Designing a minibinder for an SMI1/KNR4 family protein

A cysteine at the end of a strand, the first of two separated by a serine, marks this site on the target, an SMI1/KNR4 family protein. All structures and binding effects here are computed predictions, not experimental findings.

Target: MKTIDEILKQEPVFLNDWKQDGKFKLIADFEDVYISKEEFEAAECPISNREYWIEKKNKMQNVLPKYDNKNILFASYGNENYEGDAWVLFEENGKLYEVNGGHCSCYGLEGQFDPEETNLEAIRFRLEKGNLGNDGYSGNEFAKELKEFLGL

Starting binder, 94 residues: GPPSRGKKKHAPKEEIKILVSLDKKKLQFIKNLLENNDVDFTEDKKEYDRLKKMADDMEEALNKPDGDVSTDDFIELFLAVHKLRNKVIRKIYQ

Folding the sequences together gives this model.
Amino acid sequence: MKTIDEILKQEPVFLNDWKQDGKFKLIADFEDVYISKEEFEAAECPISNREYWIEKKNKMQNVLPKYDNKNILFASYGNENYEGDAWVLFEENGKLYEVNGGHCSCYGLEGQFDPEETNLEAIRFRLEKGNLGNDGYSGNEFAKELKEFLGL
Amino acid sequence: GPPSRGKKKHAPKEEIKILVSLDKKKLQFIKNLLENNDVDFTEDKKEYDRLKKMADDMEEALNKPDGDVSTDDFIELFLAVHKLRNKVIRKIYQ
Repeated sequence: MKTIDEILKQEPVFLNDWKQDGKFKLIADFEDVYISKEEFEAAECPISNREYWIEKKNKMQNVLPKYDNKNILFASYGNENYEGDAWVLFEENGKLYEVNGGHCSCYGLEGQFDPEETNLEAIRFRLEKGNLGNDGYSGNEFAKELKEFLGL
Repeated sequence: GPPSRGKKKHAPKEEIKILVSLDKKKLQFIKNLLENNDVDFTEDKKEYDRLKKMADDMEEALNKPDGDVSTDDFIELFLAVHKLRNKVIRKIYQ
């Protein structure tokens, strides 16, 4: 298994629904902001819904700083059968945290960014028991990619 | 973030039935973990019992022709089952 220092130097990995736009999309999903990175960075808002898009840009600008100190290392958001599962691994101030989110057809990830401290050995143990990123119900399959990311 | 006003979708009754059925399967998985591991699950078993009753009551209501389940009640069940599953797994595999 790689050391924590080796892992912190790796490029972050974003999978499934977060493969496009990575951390930006992750924040948008947890903060319930419907805007793509391309739309957010566009110099002009669409004319037909200008007030709506200005509101979305402003909301996104207001929430982005909440995540500035969260060094996302690995994140995956997958879905299947009217529900989804989100898992985030991030570093902040030399500690590792995980976030577990769930989505159903009537409720997204909003309000579920509730970090819990973790460590590499606890993650390795759950991967070895098949209880992380390969549970068969969530559509959030990432166990193979996470093993590779950790050097397992 | 705060919930979007008016963004909660009223899922069709048939979709809620499927989702409650999935929650009951997750609760059965949780029950097996609680019974087959040498860990102090005293509080987790209380939460399991609460969620099992909620799921059973919702299933009964959904099986009646005139029965219904509020979207807010279903969301509460879904989130609590998801949270309990993750908590139990973390206790066993920490």

Binder helix 3 lays F74 and F78 against that cysteine, target C104, while helix 1 meets target Y82 and E83. Each design is compared with the parent, the best design so far, and its substitutions are dropped unless it becomes the new parent. Residues are the binder's unless marked as the target's.

Problem 1. What follows from E to D at position 15, F to I at position 74, I to V at position 75 and N to E at position 86?

Solution. They are predicted to diminish binding sharply. In the parent, E15 meets target Y82, F74 and I75 share target C106, and N86 meets target N100. No reliable pose emerges, perhaps because smaller side chains cover the cysteines poorly.

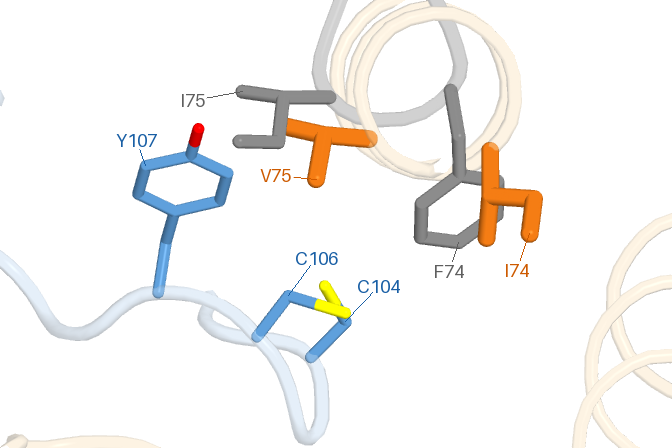
Substitutions at 74 and 75 beside target C104, C106 and Y107, with old side chains gray, new ones orange and target residues blue. Each close-up shows one of several predicted models, with close polar atoms joined by dashes; some don't hold up in repeat predictions, and the text doesn't count them.

Problem 2. What about K to G at position 9, F to P at position 74 and F to V at position 78?

Solution. Predicted binding is greatly diminished, and the binder's placement is uncertain. Both rings that covered target C104 are gone, and proline may distort helix 3. Loop residue K9 only grazes the target in the parent.

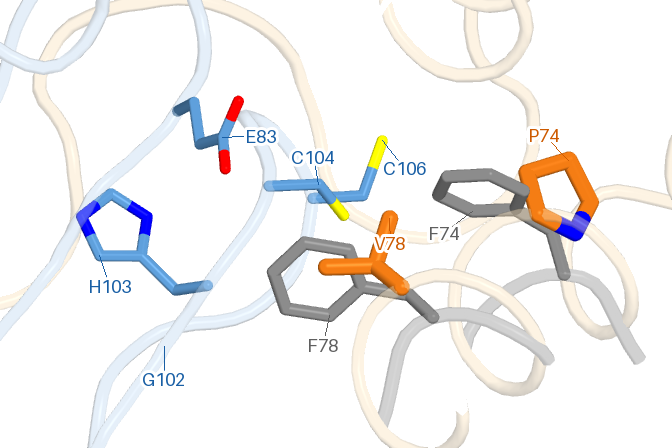
Substitutions at 74 and 78 near target H103, C104 and C106.

Problem 3. How do L to I at position 22, F to E at position 74, R to A at position 85 and I to G at position 89 fare?

Solution. They are expected to diminish binding, and leave no dependable pose. Likely costs include a charge beside the target cysteines and the loss of R85's salt bridge to target D135 and I89's contact with target R126.

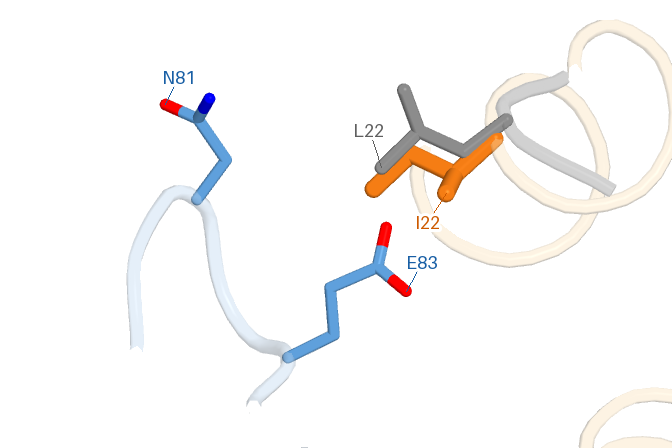
L to I at position 22, overlaid on the parent's pose, with target N81 and E83.

Problem 4. What comes of E to Y at position 15, L to R at position 19, L to Y at position 22 and R to I at position 85?

Solution. Predicted binding is about unchanged. In a shifted pose, Y15 reaches beyond target Y82 to target C104 and Y137, R19 pairs with target E83, and Y22 touches target D135. Lost salt bridges from K26 and R85 may offset these gains.

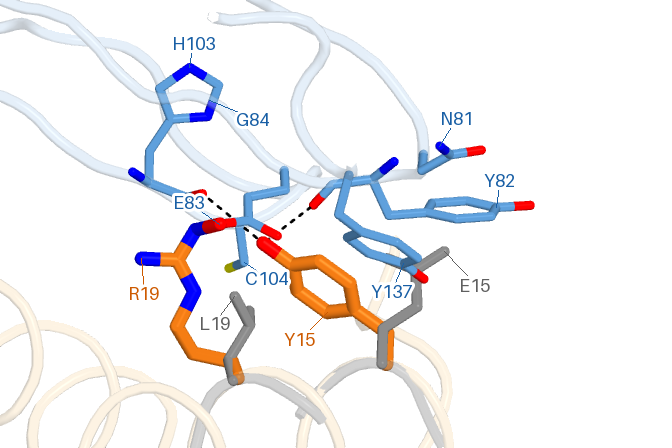
Substitutions at 15 and 19, overlaid on the new pose, with target Y82, E83 and Y137.

Problem 5. What happens with K to E at position 9, L to N at position 22 and D to E at position 44?

Solution. Binding is predicted to stay level. Where L22 only brushes target N81 and E83, N22 hydrogen-bonds to both, possibly just replacing bonds to water. Positions 9 and 44 make little or no contact.

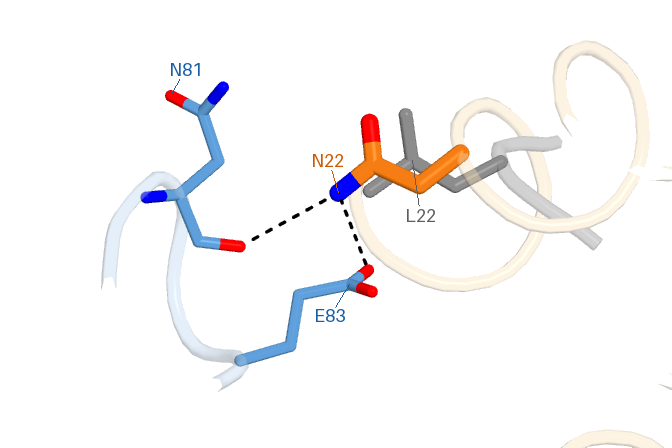
L to N at position 22 beside target N81 and E83.

Problem 6. What do L to F at position 22, N to D at position 32 and F to L at position 74 do?

Solution. They are predicted to diminish binding, with the pose unresolved. Of the three original residues, only F74 has substantial contact, so leucine may be a poor replacement for its ring against the target cysteines.

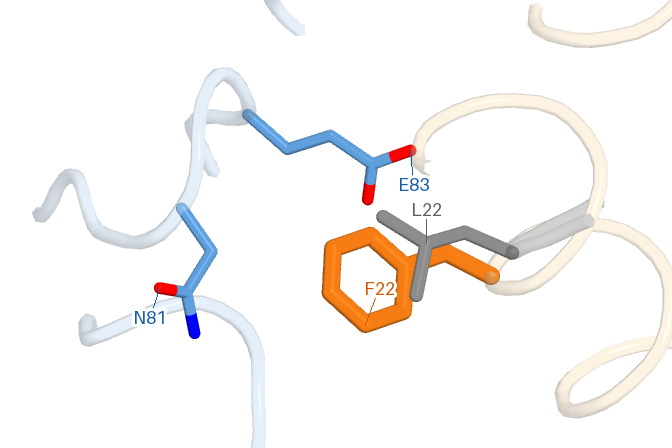
L to F at position 22 beside target N81 and E83.

Problem 7. How does binding respond to I to L at position 18, K to Y at position 25, N to L at position 86 and Y to W at position 93?

Solution. It is predicted to diminish steeply. Y93, just past helix 3, nestles against target F125, R126 and K129 and hydrogen-bonds to target N131. Tryptophan may not fit there, but the other three positions also touch the target, and no trustworthy pose separates the effects.

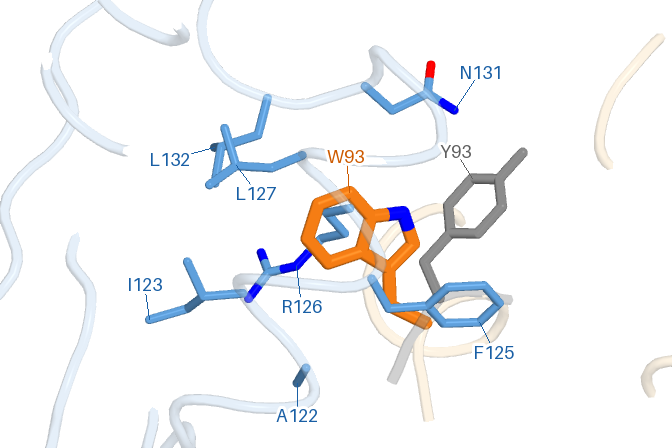
Y to W at position 93, overlaid on the parent's pose, with target F125, R126 and N131.

Problem 8. What results from K to M at position 9, L to S at position 79, R to K at position 90 and Y to H at position 93?

Solution. Modelled binding is much diminished, without a settled pose. Serine probably covers target Y107 less well than L79, and lysine, although positive, may not reproduce R90's bridges to both target E98 and E116.

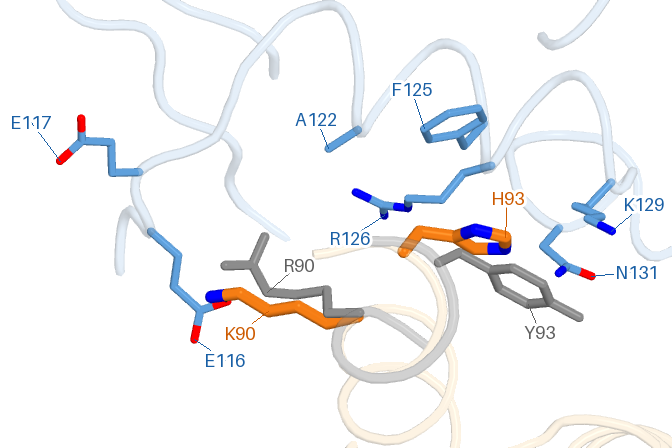
Substitutions at 90 and 93 near target E116, R126 and N131.

Problem 9. What about P to M at position 3, F to Y at position 78, N to T at position 86 and Y to E at position 93?

Solution. This set is predicted to diminish binding severely, and yields no clear pose. F78 lies against target G102, H103 and C104, where an added hydroxyl may lack room, and glutamate removes the ring resting on target F125.

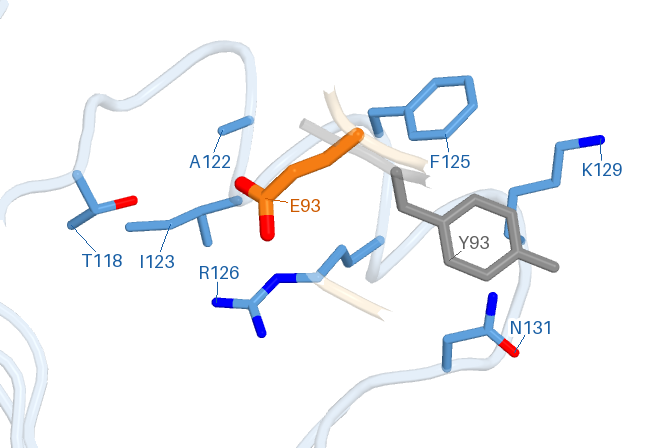
Y to E at position 93 near target F125, R126 and K129.

Problem 10. How do P to S at position 3, S to R at position 4 and K to R at position 87 fare?

Solution. They are predicted to boost binding greatly, and this design becomes the parent. None of the old residues has a steady contact, and only R4 gains one, with target S105. Meanwhile F74 leaves target C104 and H82 loses its hydrogen bond to target G101. The contacts do not explain so large a gain.

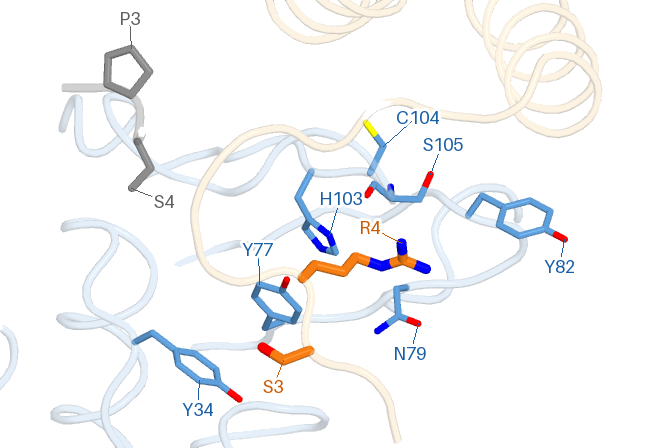
Substitutions at 3 and 4, overlaid on the new pose, with target Y34, Y82 and S105.

Problem 11. What follows from R to F at position 4, K to F at position 26, I to L at position 75 and R to N at position 90?

Solution. Expected binding is sharply diminished, and the pose is indeterminate. Three positive charges disappear, including those bridging K26 to target E83 and R90 to target E98 and E116. That probably suits this acidic surface poorly.

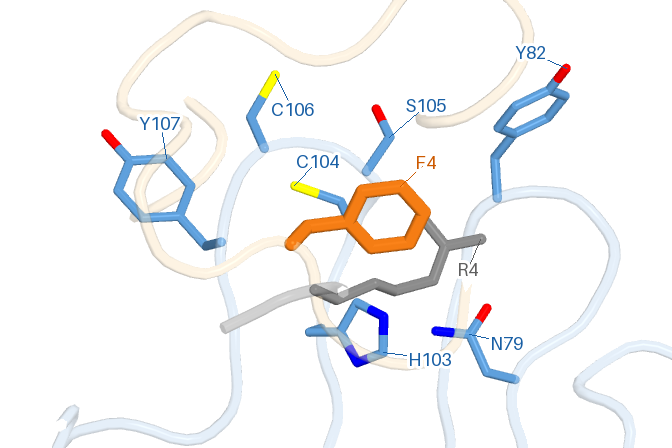
R to F at position 4 near target Y82, S105 and C106.

Problem 12. What comes of I to N at position 75, F to Y at position 78, R to K at position 85 and Y to Q at position 93?

Solution. Together they are predicted to diminish binding heavily. No firm pose remains. More polar side chains may weaken the packing of position 75 on target Y107, 78 on target C104 and 93 on target F125.

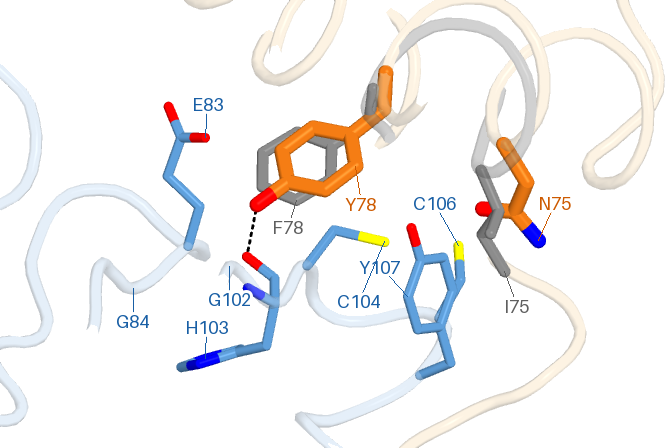
Substitutions at 75 and 78 beside target H103, C104 and Y107.

Problem 13. What happens with K to H at position 7, L to N at position 22, F to L at position 29 and L to Y at position 79?

Solution. Binding is predicted to diminish greatly. N22 hydrogen-bonds to target E83, while Y79 trades leucine's contact with target Y107 for target G108 and Q112. H82 also loses target G102, suggesting that the bulkier tyrosine unsettles helix 3.

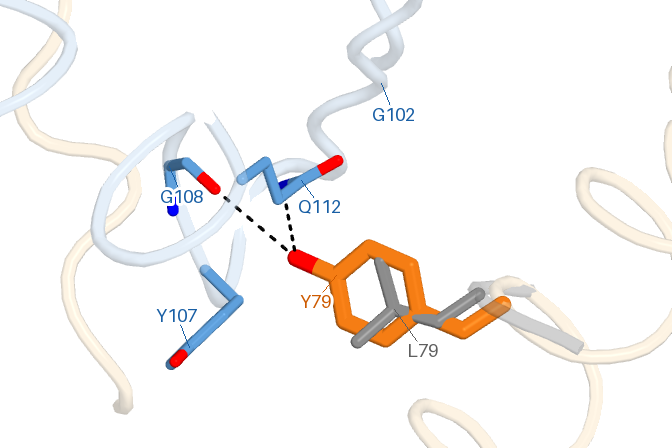
L to Y at position 79 with target Y107, G108 and Q112.

Problem 14. What do R to Y at position 5, L to N at position 19 and F to L at position 78 do?

Solution. They strongly diminish predicted binding and leave the placement unclear. In the parent, R5 rests on target Y34, L19 on target Y82 and E83, and F78 on the strand ending at target C104. Reduced nonpolar coverage is a plausible cause.

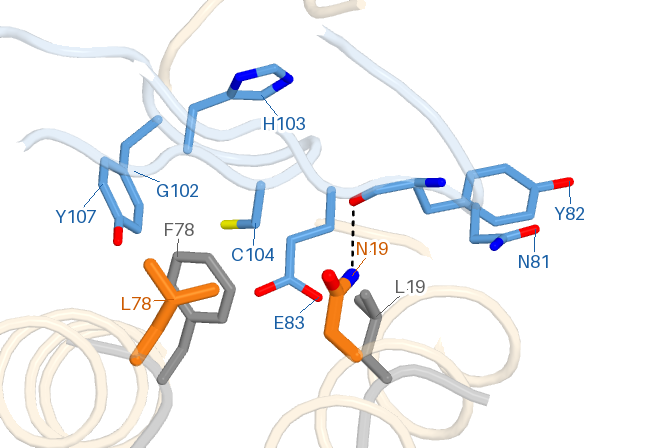
Substitutions at 19 and 78 near target Y82, E83 and C104.

Problem 15. What results from R to S at position 4, K to R at position 8, K to P at position 9 and F to G at position 29?

Solution. Computed binding is far diminished. R8 gains a salt bridge to target E110 and contacts with target C106 and Y107, but position 4 loses target S105. That loss, or glycine loosening helix 1, may outweigh the additions.

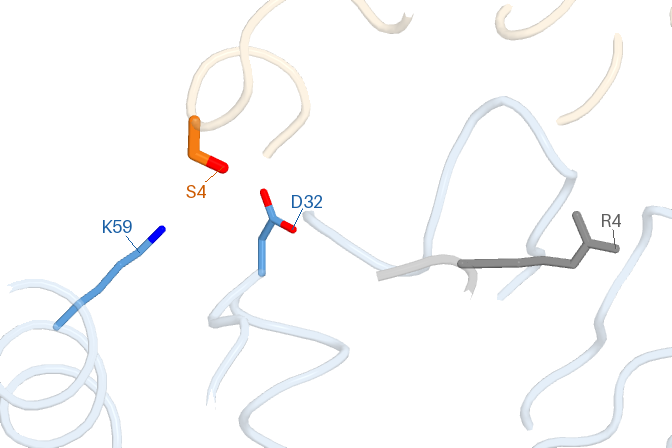
R to S at position 4, overlaid on the new pose, with target D32 and K59.

Problem 16. What about R to S at position 4, L to D at position 19, F to N at position 29 and F to Y at position 78?

Solution. These are predicted to diminish binding sharply, with no convincing pose. Aspartate may repel target E83, which L19 touches, and tyrosine again adds a hydroxyl where F78 fits against the target strand.

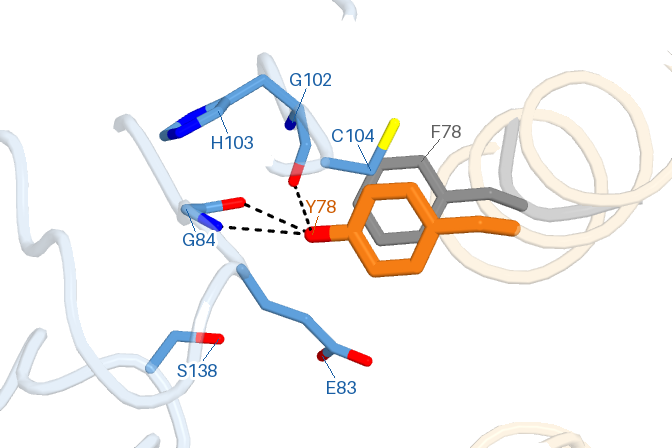
F to Y at position 78 beside target E83, H103 and C104.

Problem 17. How do G to K at position 6, A to P at position 11, L to N at position 22 and N to W at position 86 fare?

Solution. They are predicted to boost binding, making this the new parent. The pose shifts. Where N86 meets only target N100, W86 spreads across target W87, E98, N100 and L132 and hydrogen-bonds to target E116. K6 replaces a backbone hydrogen bond to target D32 with salt bridges to target D32 and E110. N22 bonds to target E83, and P11 makes little contact. The broad ring and added charge probably help, though neither is tested alone.

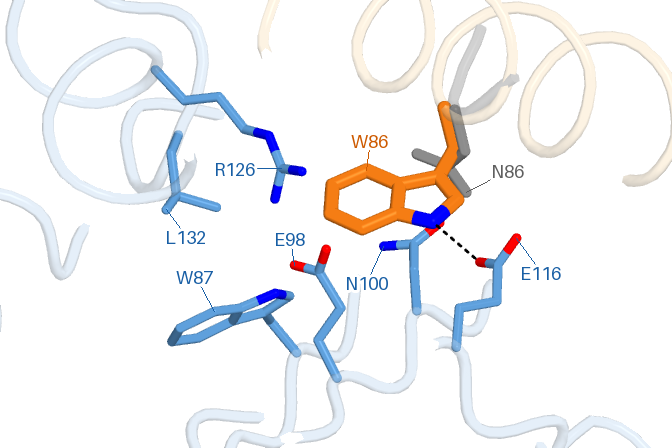
N to W at position 86 among target W87, E98, N100, E116 and L132.

Problem 18. What follows from R to M at position 4, K to R at position 6, N to E at position 22 and F to P at position 78?

Solution. Predicted binding diminishes. As the pose moves, M4 loses the parent's salt bridge to target D29, R6 bridges only target D32, and E22 gives up the bond to target E83. P78 retains only target C104 and may bend helix 3.

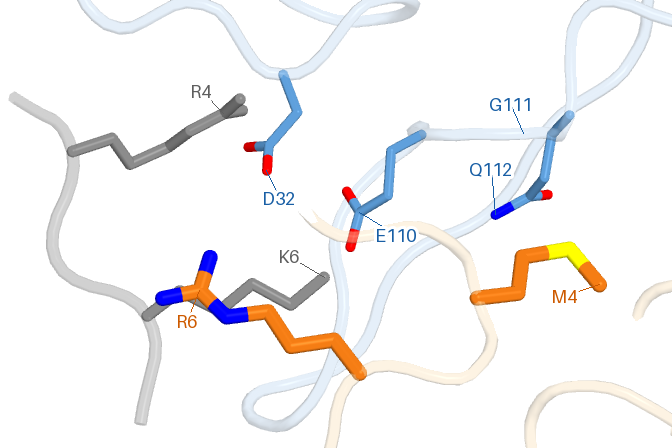
Substitutions at 4 and 6, overlaid on the new pose, with target D32 and E110.

Design 17 is the best overall. It carries S3, R4, K6, P11, N22, W86 and R87, which together are predicted to boost binding greatly over the start.

Final binder: GPSRRKKKKHPPKEEIKILVSNDKKKLQFIKNLLENNDVDFTEDKKEYDRLKKMADDMEEALNKPDGDVSTDDFIELFLAVHKLRWRVIRKIYQ

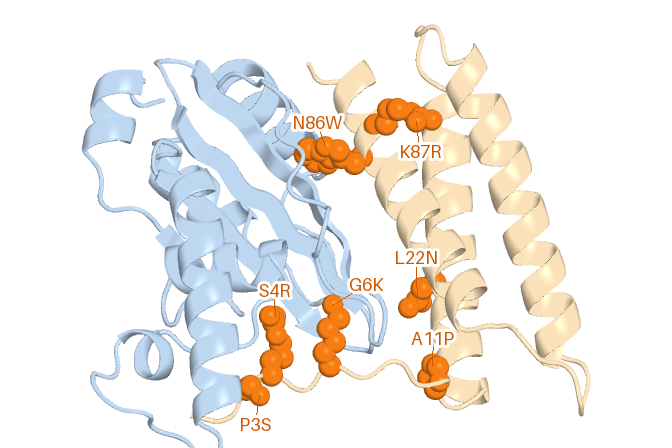
The final complex, with the target pale blue, the binder pale orange and side chains that differ from the start as orange spheres.

The predictions favor an interface built on helix 3: phenylalanines at 74 and 78 around target C104, aliphatic side chains at 75 and 79 against target Y107, a hydrogen-bonding histidine at 82, tryptophan at 86 beside target W87, and arginine at 90 for target E98 and E116. Just beyond, tyrosine at 93 suits target F125 and N131. They also favor positive residues at 4, 6 and 26 facing target acids, with L19 and N22 holding helix 1 against target E83.

They disfavor shrinking the aromatic anchors or making them more polar, putting proline or glycine in the helices, and removing those positive charges. Because the substitutions come in groups, each positional preference is an inference, and extra contacts alone do not guarantee better predicted binding.